The target is D,D-heptose 1,7-bisphosphate phosphatase, a bacterial enzyme. Its binding site is a patch of helices and neighbouring loops, mixing charged side chains with nonpolar surface. The binder is a 69-residue miniprotein with three helices.

Target sequence: MRSEHDPGAFLDRDGVINVDIGYPHRPEDFRFIEGAPEAIRQLNRHGYKVIVVTNQSGVARGLFDEAAVEHFHNHMCAELARHDAFIDAIYMCPYHPDGQVERYRADHPDRKPGPGMILRAQKDYHIDLSRSFMIGDKESDMKAAQAAGVPGYLFKGGNLVNLIELILKQIGRPLER

Starting binder: MFSEEDKEKVNKYLSIKVDRMTKKELKIQLKKSKENYEIAKKQLPEEWQDIVEFIYMEIVLIEKKLKEQ

A model of the two together, with the target as the first chain:
């Protein structure tokens, strides 16, 4: 019997969607990775739930608060909308075991390389992990994908569309029925 | 502030997002968005009022969806 749950495209944020300048957190810090809006729009059109999963240890380190992260994400989503692209959900982990801010000092299961955010998104959005994948730019992303049982694809720079097109050709979405 | 063209694109995005959410998810998101709206109004400078408008548009759409249920 065919699954009625949608596949997921799990994306890291920094270094995949936006340029990683080291703890970007203000709206003015935001710049798209080349091709990121078009890559996300292609995922939208192929029926993927696009889920962002991002470690934001800057919160644990006291560099910015959760409100700043939320403003950055609202800005990101508004900019994507200008390009006719959308993200279905964003999960962020503000914890780090070496955090300077006590309430965020933890080895939290959401923190990549653990699979916590992926597994929560799967439950929350009823995602068919067997047809899902993750894109990240770090080893911790690949390990999080492995721990969740989905293929991980390492983005090494350049235009994100090139990687998305490769993945979509390999996986392809079957026709309805 | 969004241009008229960008406002339509943002509204389309937010409508799709809201339409995909269950009643429970809508209530959770509404509470979060109202808190973020108040924080954003207080903290963000004039050049980033698009973000405040984005959150407001989301709140309006969620409240409309909840009323229709």
């Amino acid at each position: 019997m065919r699954s009625e749950h949608d596949p997921g495209a799990f994306l890291d944020r920094d270094g995949v969607i936006n340029v990683d300048i080291g703890y970007p957190h203000r709206p003015e810090d935001f710049r798209f990775i080349e091709g990121a809006p078009e890559a996300i729009r292609q995922l939208n059109r192929h029926g993927y739930k696009v889920i962002v999963v991002t470690n934001q240890s800057g919160v644990a380190r006291g560099l910015f608060d959760e409100a700043a992260v939320e403003h950055f994400h609202n800005h990101m989503c508004a900019e994507l909308a200008r390009h006719d692209a959308f993200i279905d959900a964003i999960y962020m982990c503000p914890y780090h075991p070496d955090g300077q801010v006590e309430r965020y000092r933890a080895d939290h299961p959401d923190r990549k390389p653990g699979p916590g955010m992926i597994l929560r998104a799967q439950k929350d959005y009823h995602i068919d992990l067997s047809r899902s994948f993750m894109i990240g730019d770090k080893e911790s992303d690949m390990k999080a994908a492995q721990a969740a049982g989905v293929p991980g694809y390492l983005f090494k720079g350049g235009n994100l569309v090139n990687l998305i097109e490769l993945i979509l050709k390999q996986i392809g979405r079957p026709l309805e029925r | 502030m969004f241009s008229e063209e960008d406002k339509e694109k943002v509204n389309k995005y937010l409508s799709i997002k809201v339409d995909r959410m269950t009643k429970k998810e809508l209530k959770i998101q509404l509470k979060k968005s109202k808190e973020n709206y108040e924080i954003a109004k207080k903290q963000l400078p004039e050049e980033w009022q698009d973000i405040v408008e984005f959150i407001y548009m989301e709140i309006v759409l969620i409240e409309k969806k909840l009323k229709e249920q």

All structures and outcomes here are computed, with predicted complexes judged at their interface, and none is measured. Each trial makes swaps in the parent, the best binder so far, and is compared with it.

## Trial 1: positions 6 and 36

The binder's Asp6 forms a salt bridge with target Arg82, and its Asn36 rests on target Glu70. Is predicted binding enhanced by swapping Asp6 to Gly and Asn36 to Tyr?

No, it is greatly diminished, and the variant cannot be placed reliably on the target. Glycine removes the negative charge and tends to destabilize helices, a plausible cause, though the swaps are not tested separately.

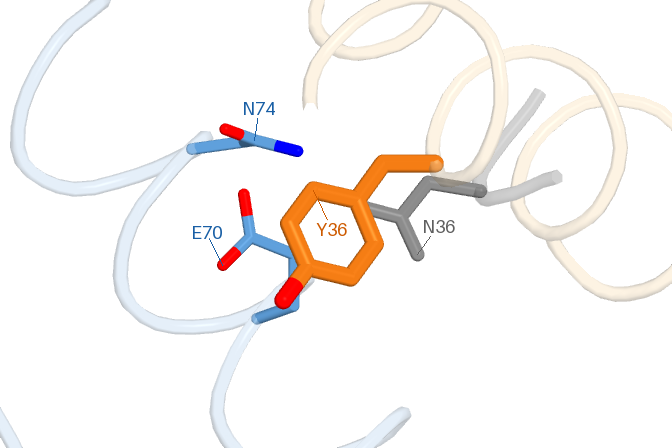
Asn36 to Tyr near target Glu70 and Asn74, with the old side chain in gray, the new one in orange and target residues in blue. Here and below, any dashes link polar atoms that lie close in one sampled model; the discussion ignores those that don't recur across predictions.

## Trial 2: positions 20 and 43

The binder's Arg20 pairs with target Asp88, close to the positive target Lys49, while Gln43 grazes target His71. Is the binder predicted to bind better with Arg20 to Asn and Gln43 to Asn?

No, far worse. Neither asparagine holds a lasting contact, and the binder's Ile16 leaves target Phe86. Losing the long, charged reach to Asp88 probably loosens this end of the first helix.

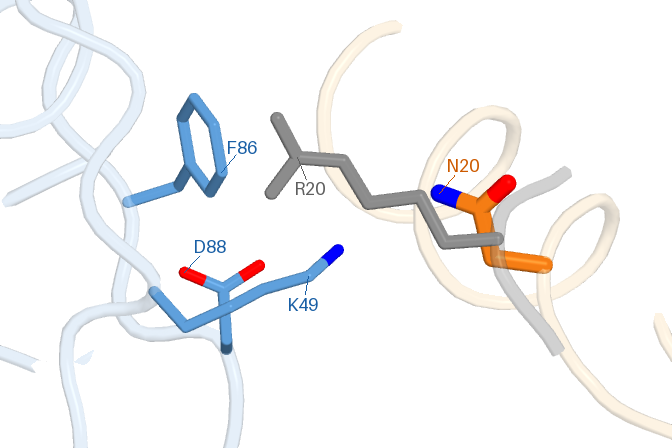
Arg20 to Asn beside target Lys49, Phe86 and Asp88.

## Trial 3: positions 9 and 48

The binder's Lys9 lies on target Ala81, Arg82 and Asp84, hydrogen-bonding to the Arg82 backbone and forming a salt bridge with Asp84. Its Trp48 covers target Pro27, Glu28 and His75, with a hydrogen bond to Glu28. What is the predicted effect on binding of Lys9 to Leu with Trp48 to Asn?

Negative, and strongly so. No dependable complex emerges. Leucine cannot make lysine's polar bonds and asparagine lacks tryptophan's broad face, so either loss could be responsible.

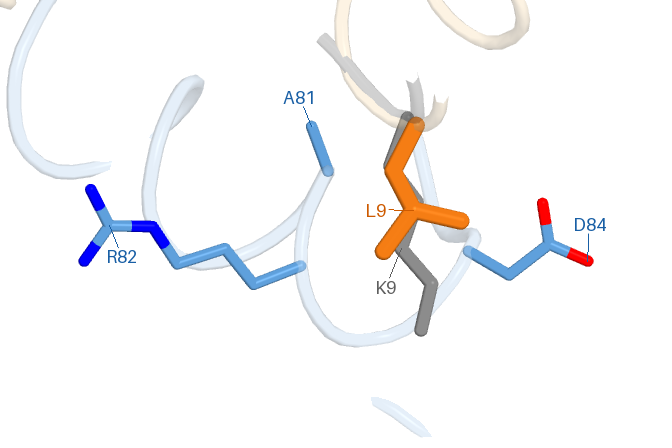
Lys9 to Leu beside target Ala81, Arg82 and Asp84.

## Trial 4: positions 2 and 48

The binder's Phe2 sits against target Ala78 and Arg82, and Trp48 spans target Pro27, Glu28 and His75. If only variants with better predicted binding merit the budget, does Phe2 to Leu with Trp48 to His qualify?

It doesn't; predicted binding goes down. Leu2 only brushes Arg82. His48 keeps Pro27 and the hydrogen bond to Glu28 but loses His75, and the binder's Lys9 loses its polar bonds. The smaller side chains seem to cover too little, despite some new contacts along the first helix.

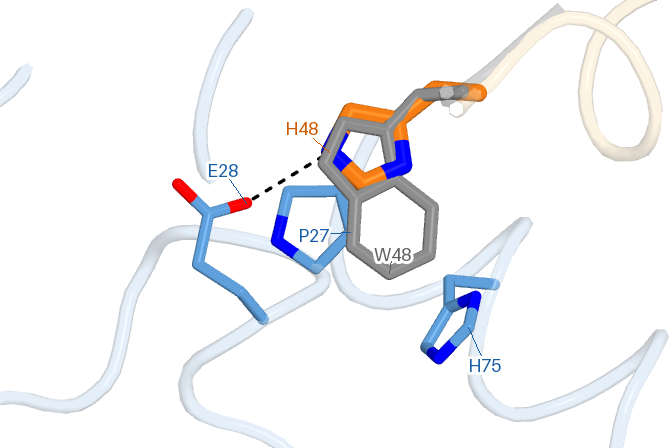
Trp48 to His near target Pro27, Glu28 and His75.

## Trial 5: positions 39 and 44

The binder's Ile39 skims target Ala67 and His71, and Leu44 leans on that same histidine. Do Ile39 to Thr and Leu44 to Tyr enhance modelled binding?

No, they diminish it. Yet both new residues hydrogen-bond to His71, and Tyr44 also reaches target Pro27. These gains do not explain the decline, although burying polar groups can cost more than their bonds repay.

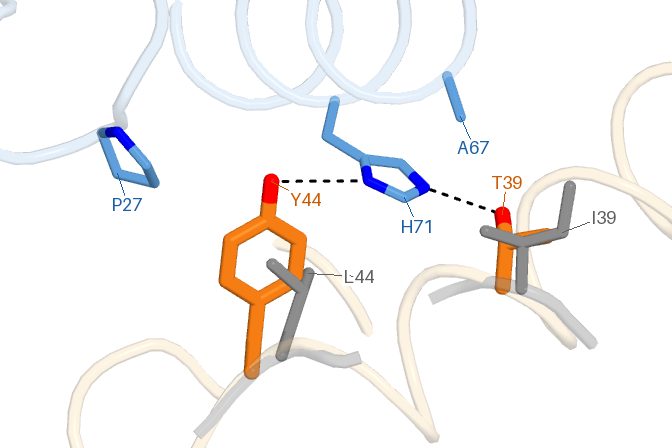
Leu44 to Tyr and Ile39 to Thr around target Pro27, Ala67 and His71.

## Trial 6: positions 10 and 51

The binder's Val10 makes slight contact with target Ala81, while Ile51 nestles against target Pro27 and His75. Should the binder be expected to bind better with Val10 to Leu and Ile51 to Thr?

No, much worse, and its position on the target becomes uncertain. Threonine is smaller and more polar than isoleucine, which probably suits those rings poorly. Crowding by Leu10 is also possible.

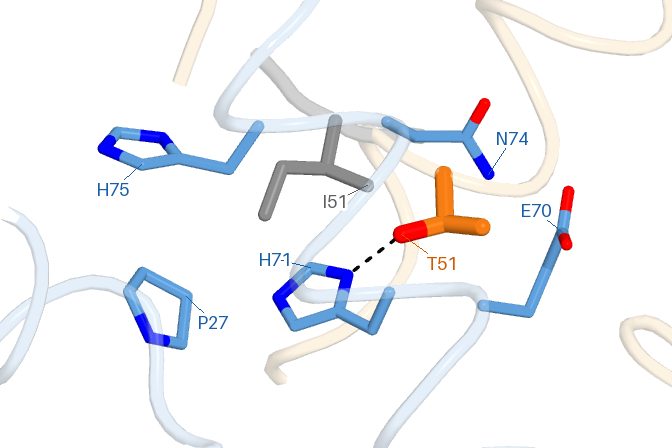
Ile51 to Thr among target Pro27, His71, Asn74 and His75.

## Trial 7: positions 2 and 44

The binder's Phe2 contacts target Ala78 and Arg82, and Leu44 contacts target His71. How do Phe2 to Tyr and Leu44 to Ser affect predicted binding?

Negative, by a wide margin. The model finds no convincing arrangement. Both swaps put a hydroxyl where a nonpolar side chain meets the target, and serine also gives up most of leucine's bulk. Either change may undermine the packing.

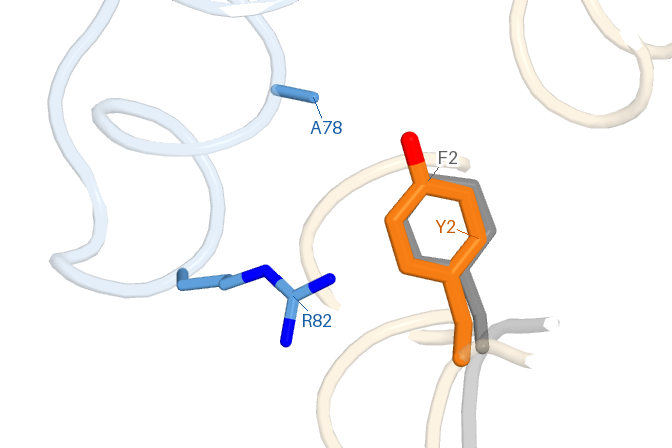
Phe2 to Tyr, laid onto the parent's pose, near target Ala78 and Arg82.

## Trial 8: positions 16 and 43

The binder's Ile16 presses on target Phe86, and Gln43 is at the fringe of target His71. With funds only for predicted improvements, does Ile16 to Leu with Gln43 to Tyr make the cut?

It doesn't; modelled binding falls. Neither new residue stays in touch with the target, though the binder's Asn36 and Ile39 gain contact with His71. Leucine is as greasy as isoleucine but branches differently, so the fit against Phe86 may depend on shape.

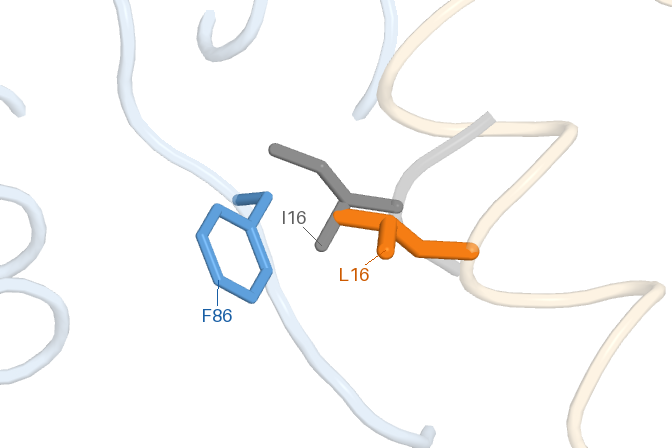
Ile16 to Leu near target Phe86.

## Trial 9: positions 36 and 50

The binder's Asn36 lies against target Glu70, and Asp50 forms a salt bridge with target Arg82. Is predicted binding enhanced by Asn36 to Tyr with Asp50 to Glu?

Yes, it is enhanced, and this variant becomes the parent. Tyr36 covers target Ala67 as well as Glu70. Glu50 keeps the salt bridge, though it approaches the like charge of target Glu79. The ring's wider coverage may help, but neither swap can claim the gain alone. Since Tyr36 is tolerated here, Gly6 looks the likelier problem in trial 1.

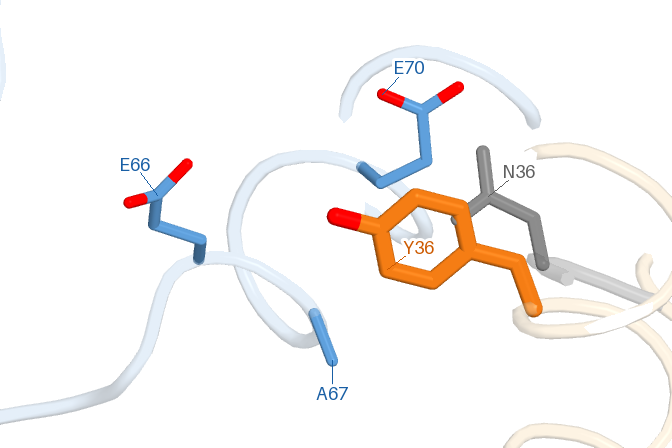
Asn36 to Tyr beside target Glu66, Ala67 and Glu70.

## Trial 10: positions 25 and 54

The binder's Glu25 has no regular partner on the target, while Phe54 lies across target Asn74, Cys77 and Ala78. Is the binder predicted to bind better with Glu25 to Leu and Phe54 to Met?

Yes, far better, and both swaps pass into the new parent. Leu25 extends the interface to target Asp124 and Tyr125, where a glutamate might be repelled by the aspartate. Flexible Met54 retains Cys77 and Ala78. The binder's Tyr13 trades Cys77 for a hydrogen bond to target Asp84, Tyr36 bonds to the backbone of target His71, and Lys32 loses its salt bridge to target Glu70. The benefit may come from the added patch, this resettling or both.

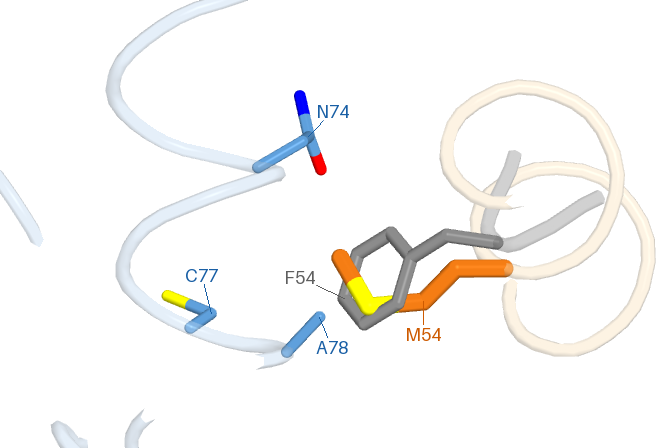
Phe54 to Met against target Asn74, Cys77 and Ala78.

## Trial 11: positions 20 and 54

The binder's Arg20 pairs with target Asp88, and Met54 rests on target Cys77 and Ala78. What, is the expected effect on binding of Arg20 to Lys with Met54 to Arg?

Negative, severely so, with no trustworthy placement. Arg54 brings a charge to a nonpolar spot that accommodates phenylalanine or methionine, making it the likelier cause. Lys20 keeps its charge but may not match arginine's geometry.

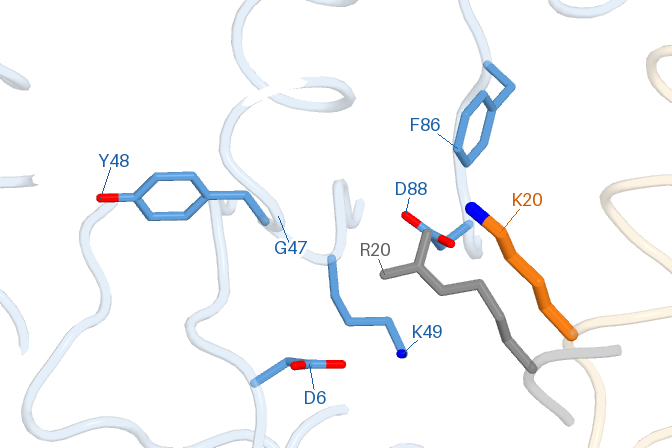
Arg20 to Lys near target Tyr48, Lys49, Phe86 and Asp88.

## Trial 12: positions 16 and 57

The binder's Ile16 touches target Phe86, whereas Met57 makes no consistent contact. On a budget reserved for predicted gains, does Ile16 to Asn with Met57 to Arg qualify?

It doesn't; computed binding drops. Neither replacement engages the target, and the binder's Tyr13 and Tyr36 lose their hydrogen bonds to target Asp84 and the His71 backbone. As in trial 8, replacing Ile16 forfeits its Phe86 contact, which suggests that this packing matters.

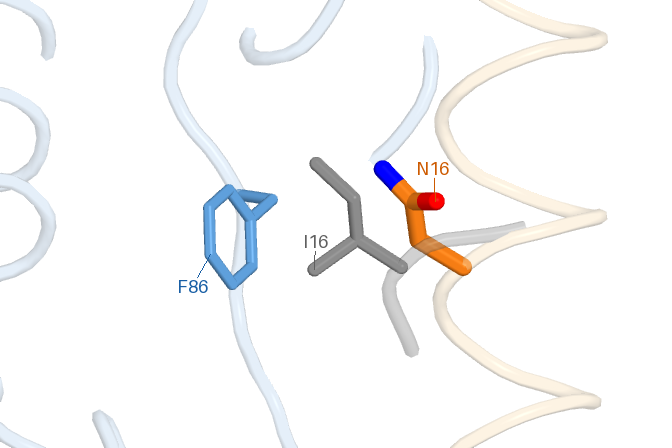
Ile16 to Asn near target Phe86.

## Trial 13: positions 48 and 50

The binder's Trp48 covers target Pro27, Glu28 and His75. Its Glu50 pairs with target Arg82, close to target Glu79. Do Trp48 to Lys and Glu50 to His enhance predicted binding?

No, they diminish it. Lys48 touches only Pro27, and His50 exchanges the salt bridge for a hydrogen bond to His75. The binder's Phe2 and Lys9 also loosen their hold on Arg82. Relief from the nearby Glu79 charge apparently cannot offset these losses.

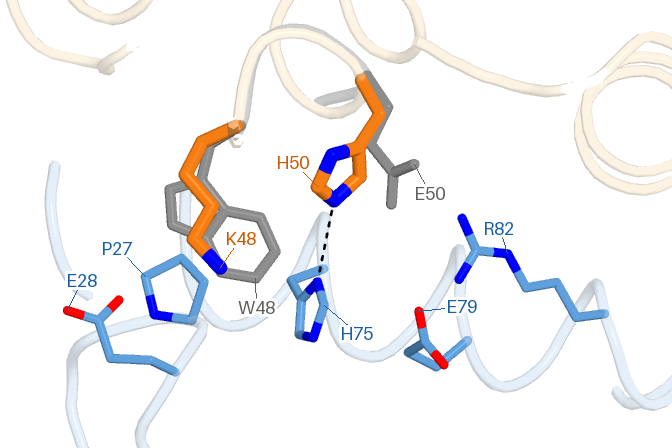
Trp48 to Lys and Glu50 to His among target Pro27, Glu28, His75, Glu79 and Arg82.

## Trial 14: positions 9 and 13

The binder's Lys9 bonds to target Asp84 and the Arg82 backbone. Its Tyr13 lies over target Ala81, Asp84 and Phe86, hydrogen-bonding to Asp84. Does the model expect better binding with Lys9 to Tyr and Tyr13 to Asp?

No, far worse, and it settles on no credible complex. Asp84 stands to lose its positive partner and gain a negative neighbour, while the ring that covers Phe86 is removed. Together these changes probably disrupt the first helix's grip.

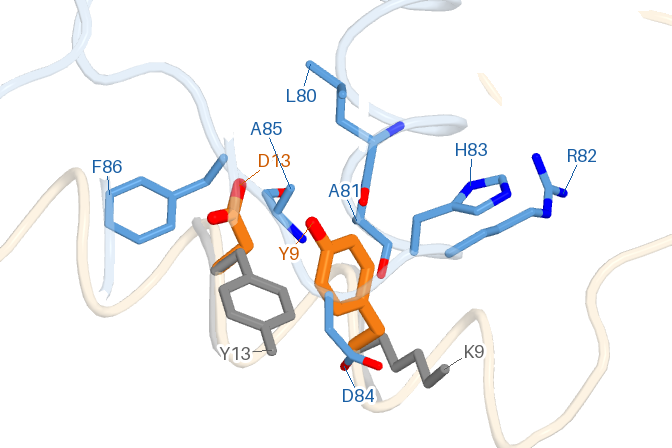
Tyr13 to Asp and Lys9 to Tyr, laid onto the parent's pose, along the target loop that includes Asp84 and Phe86.

## Trial 15: positions 6 and 44

The binder's Asp6 forms a salt bridge with target Arg82, and Leu44 sits on target His71. What is the predicted effect on binding of Asp6 to Met with Leu44 to Met?

Negative, and markedly so. Each methionine touches the same target residue as its predecessor, but the salt bridge is gone, and the binder's Phe2 and Lys9 stop packing against Arg82. Together with trial 1, this suggests that Asp6's charge helps organize that cluster, although Met44 may share the blame.

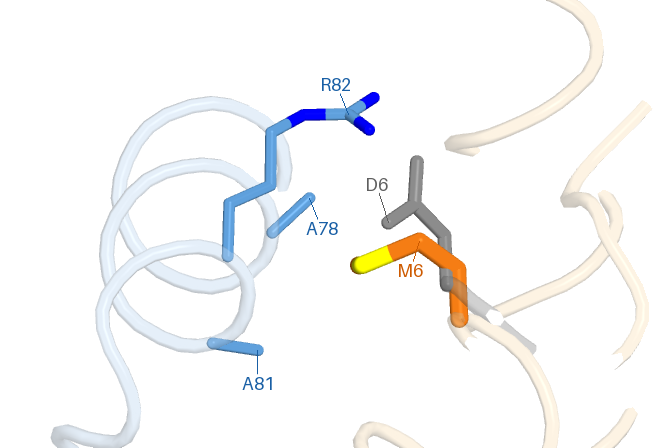
Asp6 to Met beside target Ala78, Ala81 and Arg82.

## Trial 16: positions 48 and 55

The binder's Trp48 lies over target Pro27, Glu28 and His75, and Ile55 meets target Asn74. If spending requires a predicted improvement, does Trp48 to Lys with Ile55 to His qualify?

It doesn't; expected binding declines. Lys48 forms a salt bridge with Glu28 but gives up the packing. His55 contacts target Glu70 instead of Asn74, and the binder's Tyr36 comes away from target His71. An exposed charge pair seems a poor substitute for tryptophan's broad surface.

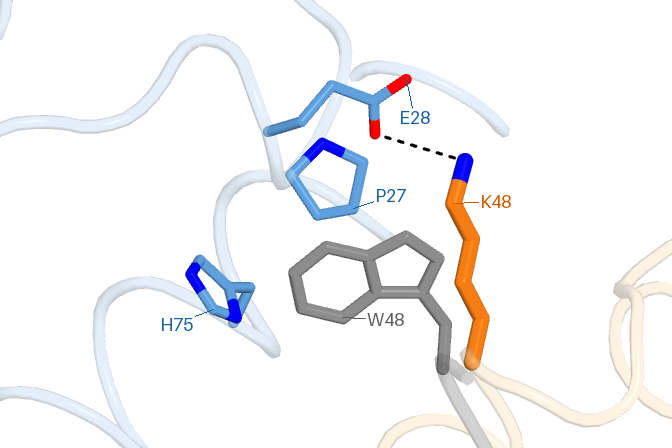
Trp48 to Lys near target Pro27, Glu28 and His75.

## Trial 17: positions 13 and 36

The binder's Tyr13 covers target Ala81, Asp84 and Phe86. Its Tyr36 lies against target Glu70 and His71, hydrogen-bonding to the histidine. Is modelled binding enhanced by Tyr13 to Arg with Tyr36 to Asn?

No, it is sharply diminished, and the binding arrangement is left unresolved. Arginine could in principle pair with Asp84, and Asn36 merely restores the starting residue. Removing both rings probably sacrifices too much packing and hydrogen bonding at once.

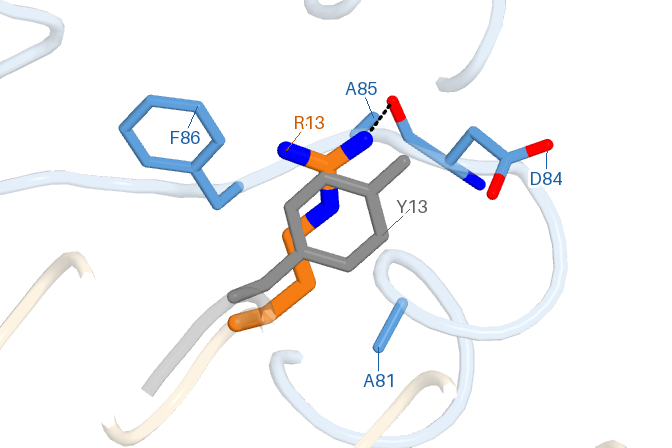
Tyr13 to Arg beside target Ala81, Asp84, Ala85 and Phe86.

## What this target wants

The best design is the parent from trial 10, carrying Glu25 to Leu, Asn36 to Tyr, Asp50 to Glu and Phe54 to Met. Its interface is modelled with confidence, and it is predicted to bind far better than the starting binder.

Final binder: MFSEEDKEKVNKYLSIKVDRMTKKLLKIQLKKSKEYYEIAKKQLPEEWQEIVEMIYMEIVLIEKKLKEQ

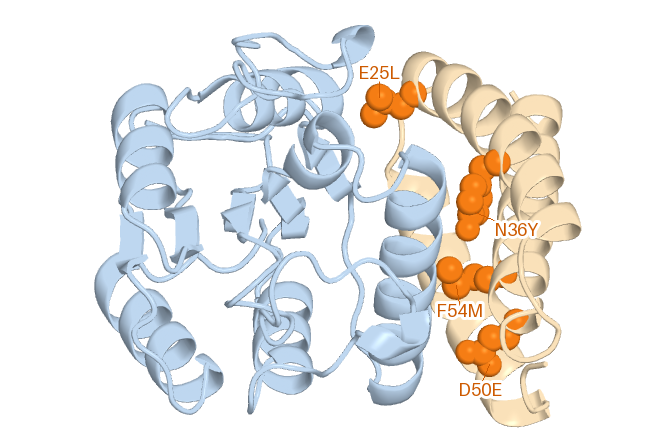
The final complex, with the target in pale blue, the binder in pale orange and side chains that differ from the start as orange spheres.

Because the swaps come in pairs, each positional preference is an inference. The predictions favor complementary charges: acidic binder residues at 6 and 50 for target Arg82, Lys9 for target Asp84, and Arg20 for target Asp88.

They also favor rings on the binder: Phe2 against target Ala78 and Arg82, Tyr13 over target Asp84 and Phe86, Tyr36 at target Glu70 and His71, and Trp48 across target Pro27, Glu28 and His75. Nonpolar side chains complete the fit, with Ile16 on target Phe86, Leu25 on target Asp124 and Tyr125, Leu44 on target His71, Ile51 on target Pro27 and His75, Met54 on target Cys77 and Ala78, and Ile55 on target Asn74.

The predictions argue against removing the charges that face Arg82, Asp84 and Asp88, shrinking the rings, or putting polar or charged groups at the nonpolar positions, even when doing so adds a hydrogen bond.